The starting design is a 90-residue minibinder that rests its second and third helices, and the loop between them, against a spike base protein of the RCAP_Rcc01079 family from Xanthobacteraceae.

Target: MDPYVSEADTSAHLGRKARNVTPSGADVDLDPIPKTVLCTTDGTLAYVPVDNADGEVVSLVVSAGYVALHRPRRIKSTTTCIVWTVE

Starting binder: MSAHERRRRIKRLFRRHRDELLAMLREAERRGDVEALGWAATLRSVAAGRPDYDSPEYVANFGAKLLRKLEANGFASDALEELRRILEAN

This is the structural model for those sequences.
């Protein structure tokens, strides 16, 4: 029983769904665009925020537990951490 | 060569040459490759056989990307030549 099923769901709310979007060999375009992503391992996270151009990549060295501060539309293939969406 | 055999050879290479490969990534970071220490963390995970990193597809793709990154940073070694041979084997 989800007591919040009828509430508005904005990017400020906790996610309702997660998908593993870890790249294997190519960039991963995210559709739907998630609220954010969670990294569950250490590594490199590289992504394109929803309003950035394709070449405007945010690239970070991250620890497990990191949550991106932007809504990413693409996870770049240079990402090496394990990545789950927060939707 | 099967995908499973390729994974096994890459993981063994990473364990055998772990310190040398990590030293290359640390030097790449010192030279300005801002991603290199994140890749070093992933190299440790693949070498250790962590389940999240153990699929044949992930290991081969990471191996190929690691080879390209280290060569782009100007490194050459017997370990990298061996990695290339494993990745190019039919």
């Amino acid at each position: 029983m989800d007591p919040y099923v009828s509430e508005a769901d904005t990017s400020a709310h906790l996610g309702r769904k997660a998908r593993n979007v870890t790249p294997s060999g190519a960039d991963v375009d995210l559709d739907p665009i998630p609220k954010t992503v969670l990294c569950t391992t250490d590594g490199t996270l590289a992504y394109v925020p929803v309003d950035n151009a394709d070449g405007e990549v945010v690239s970070l060295v991250v620890s497990a537990g990191y949550v991106a501060l932007h809504r990413p539309r693409r996870i770049k293939s240079t990402t090496t951490c394990i990545v789950w969406t927060v939707e | 060569m099967s995908a499973h055999e390729r994974r096994r050879r890459i993981k063994r290479l990473f364990r055998r040459h772990r310190d040398e490969l990590l030293a290359m990534l640390r030097e790449a970071e010192r030279r300005g490759d801002v991603e290199a220490l994140g890749w070093a963390a992933t190299l440790r995970s693949v070498a250790a056989g962590r389940p999240d990193y153990d699929s044949p597809e992930y290991v081969a793709n990471f191996g190929a990307k690691l080879l390209r990154k280290l060569e782009a940073n100007g490194f050459a070694s017997d370990a990298l030549e061996e990695l290339r041979r494993i990745l190019e084997a039919n």

In binder helix 2, Glu35, Trp39 and Thr42 meet a patch rich in hydroxyl groups: target Thr44, Ser59, Thr78 and Thr80. The binder's loop lies against target Thr41 and Ile82, while helix 3 spans the target loops carrying Ser24 and Thr80. All structures and outcomes here come from computation, not experiment.

## Mutant 1

Binder Glu35 hydrogen-bonds to target Ser59 and Thr78 and, through its backbone, to Thr44. Binder Ala41 grazes target Asp42 and Gly43. What follows from p.Glu35Asp with p.Ala41Val?

Prediction: The mutant underperforms in silico. Asp35 keeps the hydrogen bonds and Val41 packs on target Asp42, but binder Tyr53 loses its bonds to target Thr41 and Thr80. The shorter acid or the bulkier valine may shift the fit.

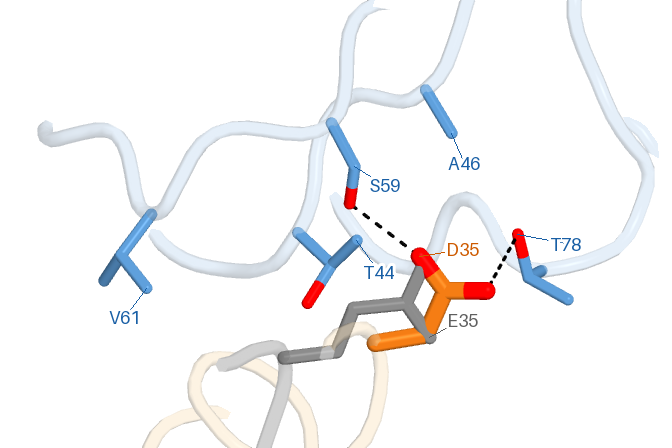
Position 35 in p.Glu35Asp near target Thr44, Ser59 and Thr78, with the old side chain gray, the new one orange and target residues blue. These views use one predicted model apiece and draw its polar contacts as dashes; the text follows the consensus of the predictions, so the two can differ.

## Mutant 2

Binder Trp39 packs on target Thr78 and Thr80 and hydrogen-bonds to the Thr78 backbone. How does p.Trp39Tyr fare?

Prediction: It is favored by the calculation and becomes the running best. Tyr39 preserves those contacts and adds packing on target Thr44. Binder Lys65 gains bonds to the target backbone at Pro23 and Thr79, though the binder's loop loses some contacts. The smaller ring may nestle better among the threonines while still donating a hydrogen bond.

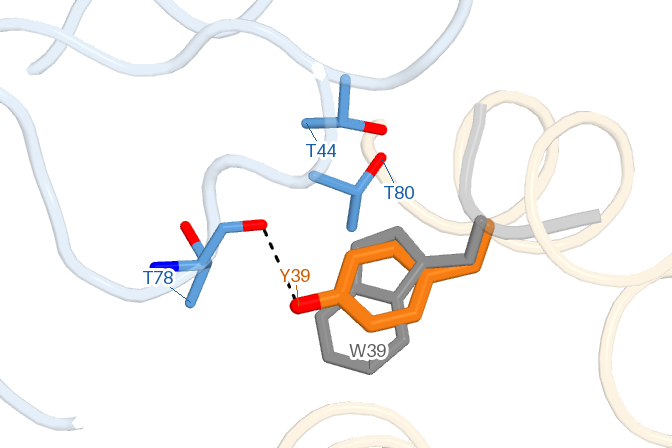
The p.Trp39Tyr mutation beside target Thr44, Thr78 and Thr80.

## Mutant 3

Binder Glu35 bridges target Ser59 and Thr78, and binder Lys65 bonds to the target backbone at Pro23, Ser77 and Thr79. What happens with p.Glu35His and p.Lys65Trp?

Prediction: The pair is strongly disfavored, and no reliable binding pose emerges. Rigid rings may fail to reproduce the bonds made by two flexible side chains, though either mutation could be responsible.

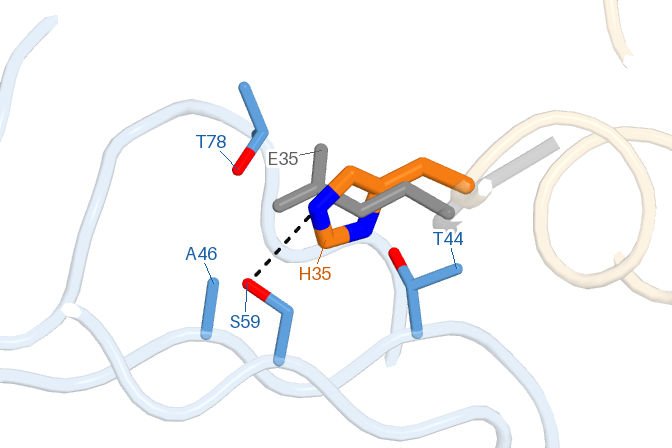
Position 35 in p.Glu35His near target Thr44, Ser59 and Thr78.

## Mutant 4

Binder Tyr39 covers target Thr44, Thr78 and Thr80, while binder Tyr58 bonds to the Thr80 backbone. What do p.Tyr39Thr and p.Tyr58Val do?

Prediction: They are predicted to be highly deleterious. Thr39 only brushes target Thr44 and Thr80, and Val58 hardly reaches target Ile82. Both seem too short to replace the tyrosines' packing and hydrogen bonds.

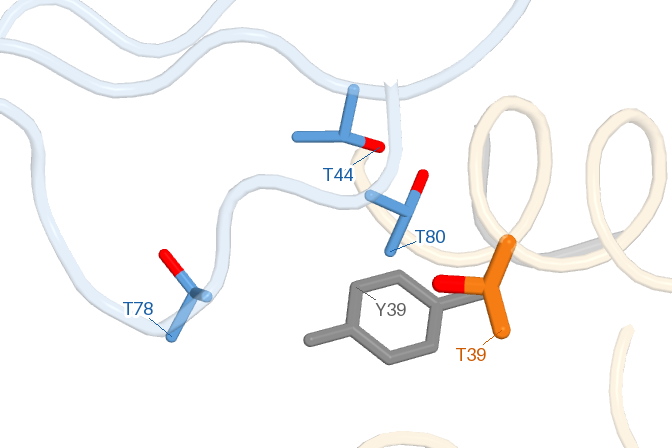
Position 39 in p.Tyr39Thr facing target Thr44, Thr78 and Thr80.

## Mutant 5

Binder Leu37 skims target Val61, and binder Ala41 has no persistent target contact. What is the effect of p.Leu37Arg with p.Ala41Ser?

Prediction: This mutant outperforms the running best in silico and replaces it. Arg37 still only skims target Val61, while Ser41 lightly touches target Asp42 and Gly43. Polar side chains may suit the interface rim, but such faint contacts do not explain the gain.

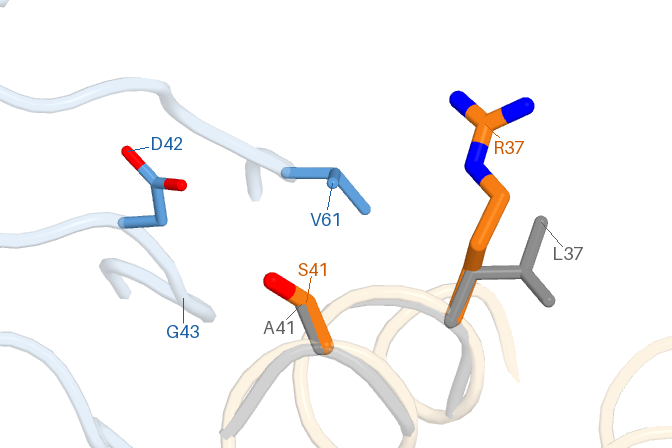
The p.Leu37Arg and p.Ala41Ser mutations near target Asp42, Gly43 and Val61.

## Mutant 6

Binder Phe62 packs on target Thr80, and binder Lys65 now bonds to the backbone of target Pro23 and Thr79. How do p.Phe62Tyr and p.Lys65Glu compare?

Prediction: The calculation heavily disfavors them. Tyr62 retains the packing, but Glu65 loses both bonds and merely rests on target Ser77. A carboxylate cannot donate hydrogen bonds to backbone carbonyls, making it the likelier cause, although the mutations are not separated.

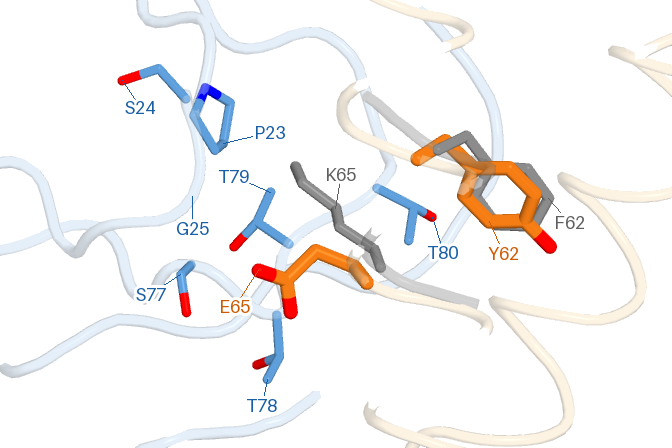
The p.Phe62Tyr and p.Lys65Glu mutations beside target Pro23, Ser77, Thr79 and Thr80.

## Mutant 7

Binder Lys65 links the backbone of target Pro23 and Thr79. What does p.Lys65Arg do by itself?

Prediction: It underperforms by a wide margin in silico. Arg65 keeps both bonds and adds packing on target Thr78, so the contacts leave the loss unexplained. Perhaps lysine's compact ammonium group fits between these loops better than a broad guanidinium.

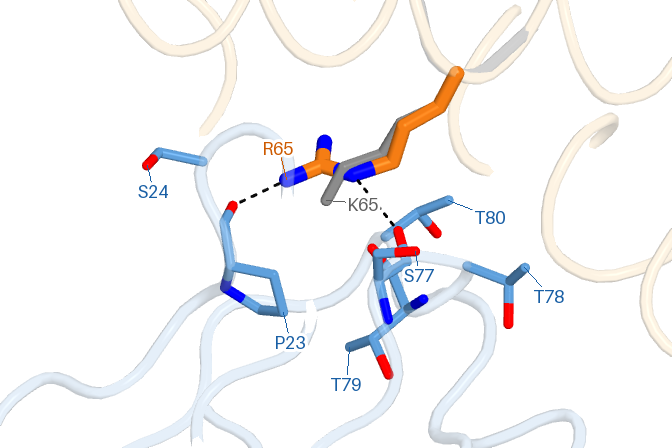
The p.Lys65Arg mutation near target Pro23, Thr78 and Thr79.

## Mutant 8

Binder Glu35 bonds to target Ser59 and Thr78. In the loop, binder Tyr53 packs on target Thr41 and bonds to the Asp42 backbone. What comes of p.Glu35Lys with p.Tyr53Gln?

Prediction: The combination is predicted to be severely deleterious, and the binder cannot be placed with confidence. Lysine cannot accept hydrogen bonds from the target's hydroxyls, a plausible cause, though Gln53 may contribute.

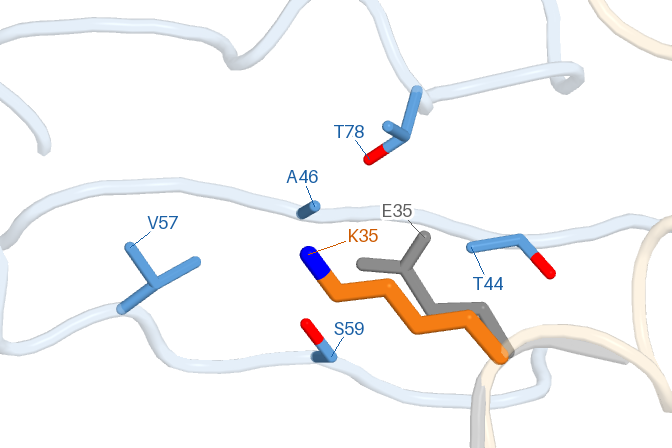
Position 35 in p.Glu35Lys, laid onto the earlier design's pose, near target Thr44, Ser59 and Thr78.

## Mutant 9

Binder Glu35 holds target Thr44 with its backbone, and Ser59 and Thr78 with its side chain. How does p.Glu35Pro perform?

Prediction: It is sharply disfavored by the calculation. Pro35 keeps only the backbone bond, and binder Tyr39 stops packing on target Thr78. The missing polar side chain probably matters, and proline may also strain the helix.

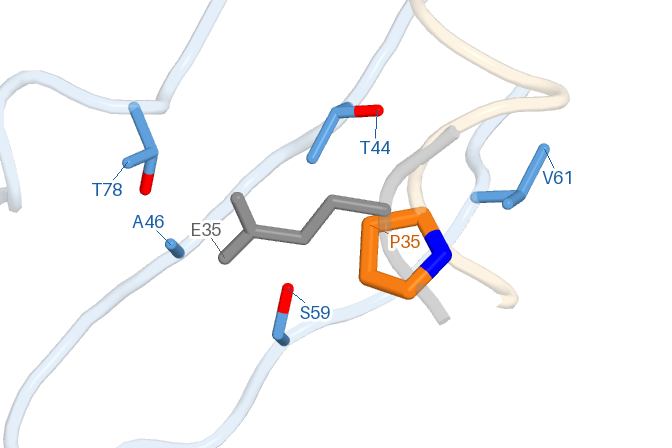
The p.Glu35Pro mutation beside target Thr44, Ser59 and Thr78.

## Mutant 10

Binder Asp52 and Tyr53 both pack on target Thr41, and Tyr53 bonds to the backbone of target Asp42. What results from p.Asp52Glu with p.Tyr53Ser?

Prediction: The pair is predicted to be beneficial and is carried forward as the running best. Glu52 still packs on target Thr41, Ser53 makes no lasting contact, and binder Thr42 takes over the bond to the target Asp42 backbone. A less bulky loop may let helix 2 settle, but neither mutation can be credited alone.

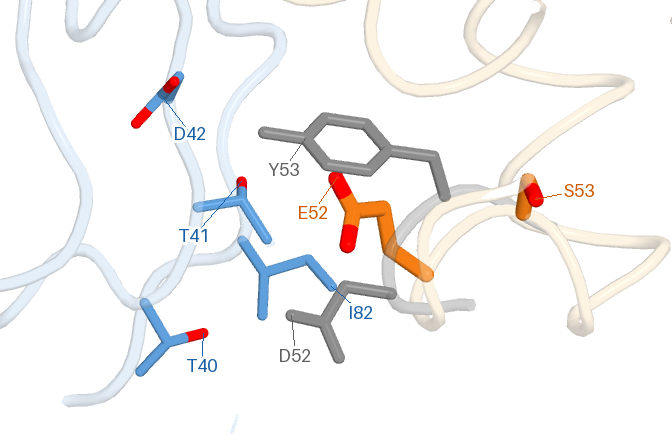
The p.Asp52Glu and p.Tyr53Ser mutations near target Thr41, Asp42 and Ile82.

## Mutant 11

Binder Arg37 now packs on target Val61. Binder Tyr58 packs on target Ile82 and bonds to the Thr80 backbone. What about p.Arg37Lys with p.Tyr58Lys?

Prediction: In silico, the mutant greatly underperforms. Both lysines keep the packing, but the bond from position 58 disappears, as does that from binder Thr42 to target Asp42. Tyrosine's rigid ring may be needed to position a hydrogen-bonding group here.

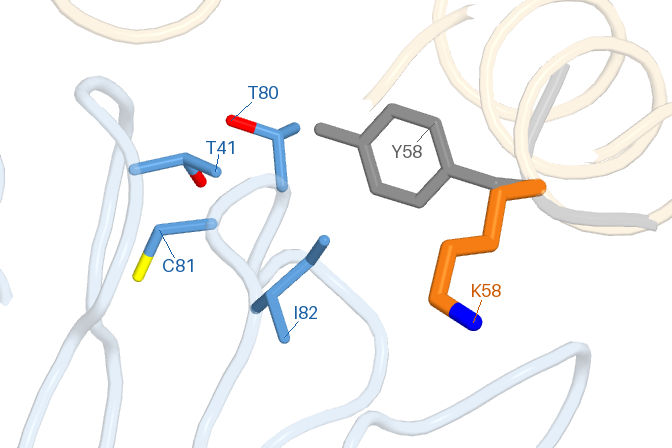
Position 58 in p.Tyr58Lys near target Thr80 and Ile82.

## Mutant 12

Binder Tyr39 lies across target Thr44, Thr78 and Thr80. Binder Thr42 packs on target Thr80 and bonds to it and to the Asp42 backbone. How do p.Tyr39Glu and p.Thr42Ser fare?

Prediction: They are strongly disfavored, with no dependable pose. Losing a ring and a methyl group probably strips packing from the center of the interface, where a charge may also be costly to bury.

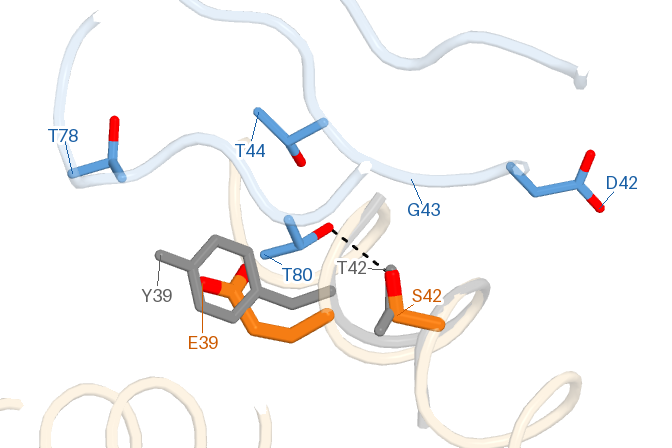
The p.Tyr39Glu and p.Thr42Ser mutations with target Asp42, Thr44, Thr78 and Thr80.

## Mutant 13

Besides bonding to target Ser59 and Thr78, binder Glu35 packs on target Thr44 and Ser59. What does p.Glu35Ile do?

Prediction: It is predicted to be deleterious. Ile35 retains the packing and the backbone bond to target Thr44 but forms no side-chain hydrogen bonds, and binder Tyr39 loses its packing on target Thr78. Nonpolar contact alone seems insufficient among these hydroxyls.

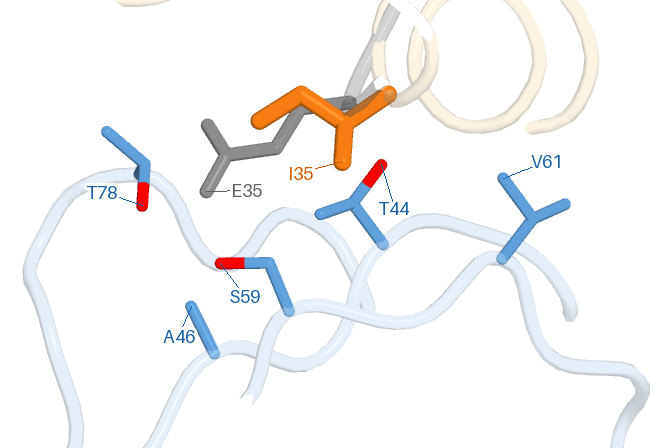
The p.Glu35Ile mutation near target Thr44, Ser59 and Thr78.

## Mutant 14

The carboxylate of binder Glu35 bonds to target Ser59 and Thr78. What is the effect of p.Glu35Gln?

Prediction: The mutation is predicted to be neutral, so the running best keeps Glu35. Gln35 preserves all the hydrogen bonds, with some packing shifting from target Ser59 to Thr78. Reach and hydrogen bonding appear to matter more than charge.

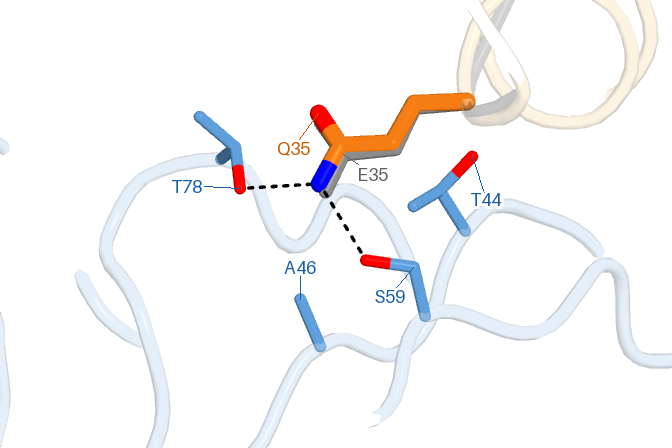
The p.Glu35Gln mutation beside target Thr44, Ser59 and Thr78.

## Mutant 15

Binder Tyr39 and Phe62 both pack on target Thr80, with Tyr39 also covering Thr44 and Thr78. What follows from p.Tyr39Leu with p.Phe62Val?

Prediction: The calculation strongly disfavors this pair. Leu39 just grazes target Thr44 and Thr80 and loses the bond to Thr78, while Val62 makes no steady contact. These smaller aliphatic side chains apparently cannot span the gap that the rings fill.

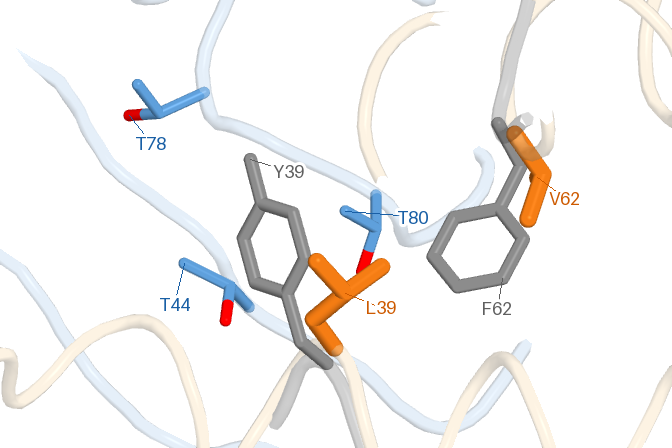
The p.Tyr39Leu and p.Phe62Val mutations facing target Thr44, Thr78 and Thr80.

## Mutant 16

Binder Glu35 joins target Ser59 and Thr78, and binder Arg37 leans on target Val61. How do p.Glu35Asp and p.Arg37Glu perform?

Prediction: They underperform in silico. Glu37 still packs on target Val61, while Asp35 keeps its bond to target Ser59 but loses the one to Thr78. Aspartate's shorter reach may be a handicap, yet it keeps both bonds in mutant 1, and the charge reversal at position 37 could also matter.

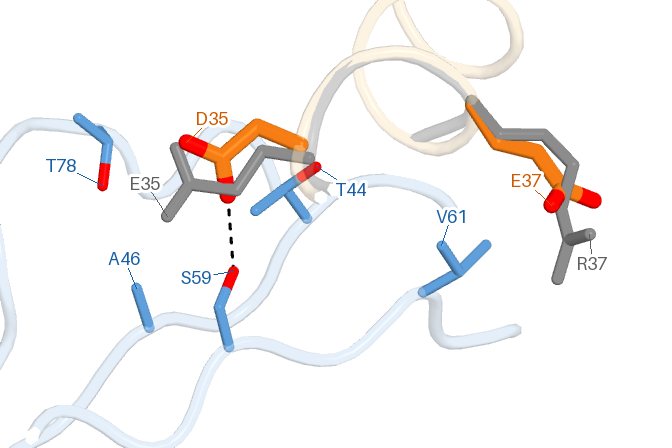
The p.Glu35Asp and p.Arg37Glu mutations near target Ser59, Val61 and Thr78.

## The design and its target

The overall best is mutant 10, which carries p.Leu37Arg, p.Trp39Tyr, p.Ala41Ser, p.Asp52Glu and p.Tyr53Ser. It far outperforms the starting design in silico, and its interface is predicted with confidence.

Final binder: MSAHERRRRIKRLFRRHRDELLAMLREAERRGDVEARGYASTLRSVAAGRPESDSPEYVANFGAKLLRKLEANGFASDALEELRRILEAN

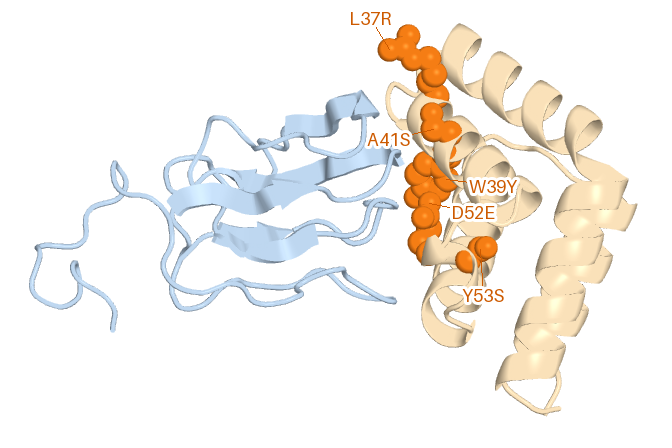
The whole final complex, with the target pale blue, the binder pale orange and side chains that differ from the start as orange spheres.

The predictions favor a binder that covers the target's threonines with aromatic rings and hydrogen-bonds to its hydroxyls and exposed backbone. Binder position 35 does best with glutamate or glutamine, linking target Ser59 and Thr78. Position 39 prefers tyrosine to tryptophan across target Thr44, Thr78 and Thr80. Position 65 favors lysine against the backbone of target Pro23, Ser77 and Thr79. Binder Thr42, Tyr58 and Phe62 surround target Thr80 and appear worth keeping, although they are changed only in pairs. At the rim, the calculation favors binder Arg37 with Ser41, and Glu52 with Ser53.

The predictions argue against proline or isoleucine at position 35 and even arginine at position 65. With less certainty, since these changes come paired with others, they also discourage aspartate, histidine or lysine at 35, glutamate or tryptophan at 65, and loss of the rings at 39, 58 and 62.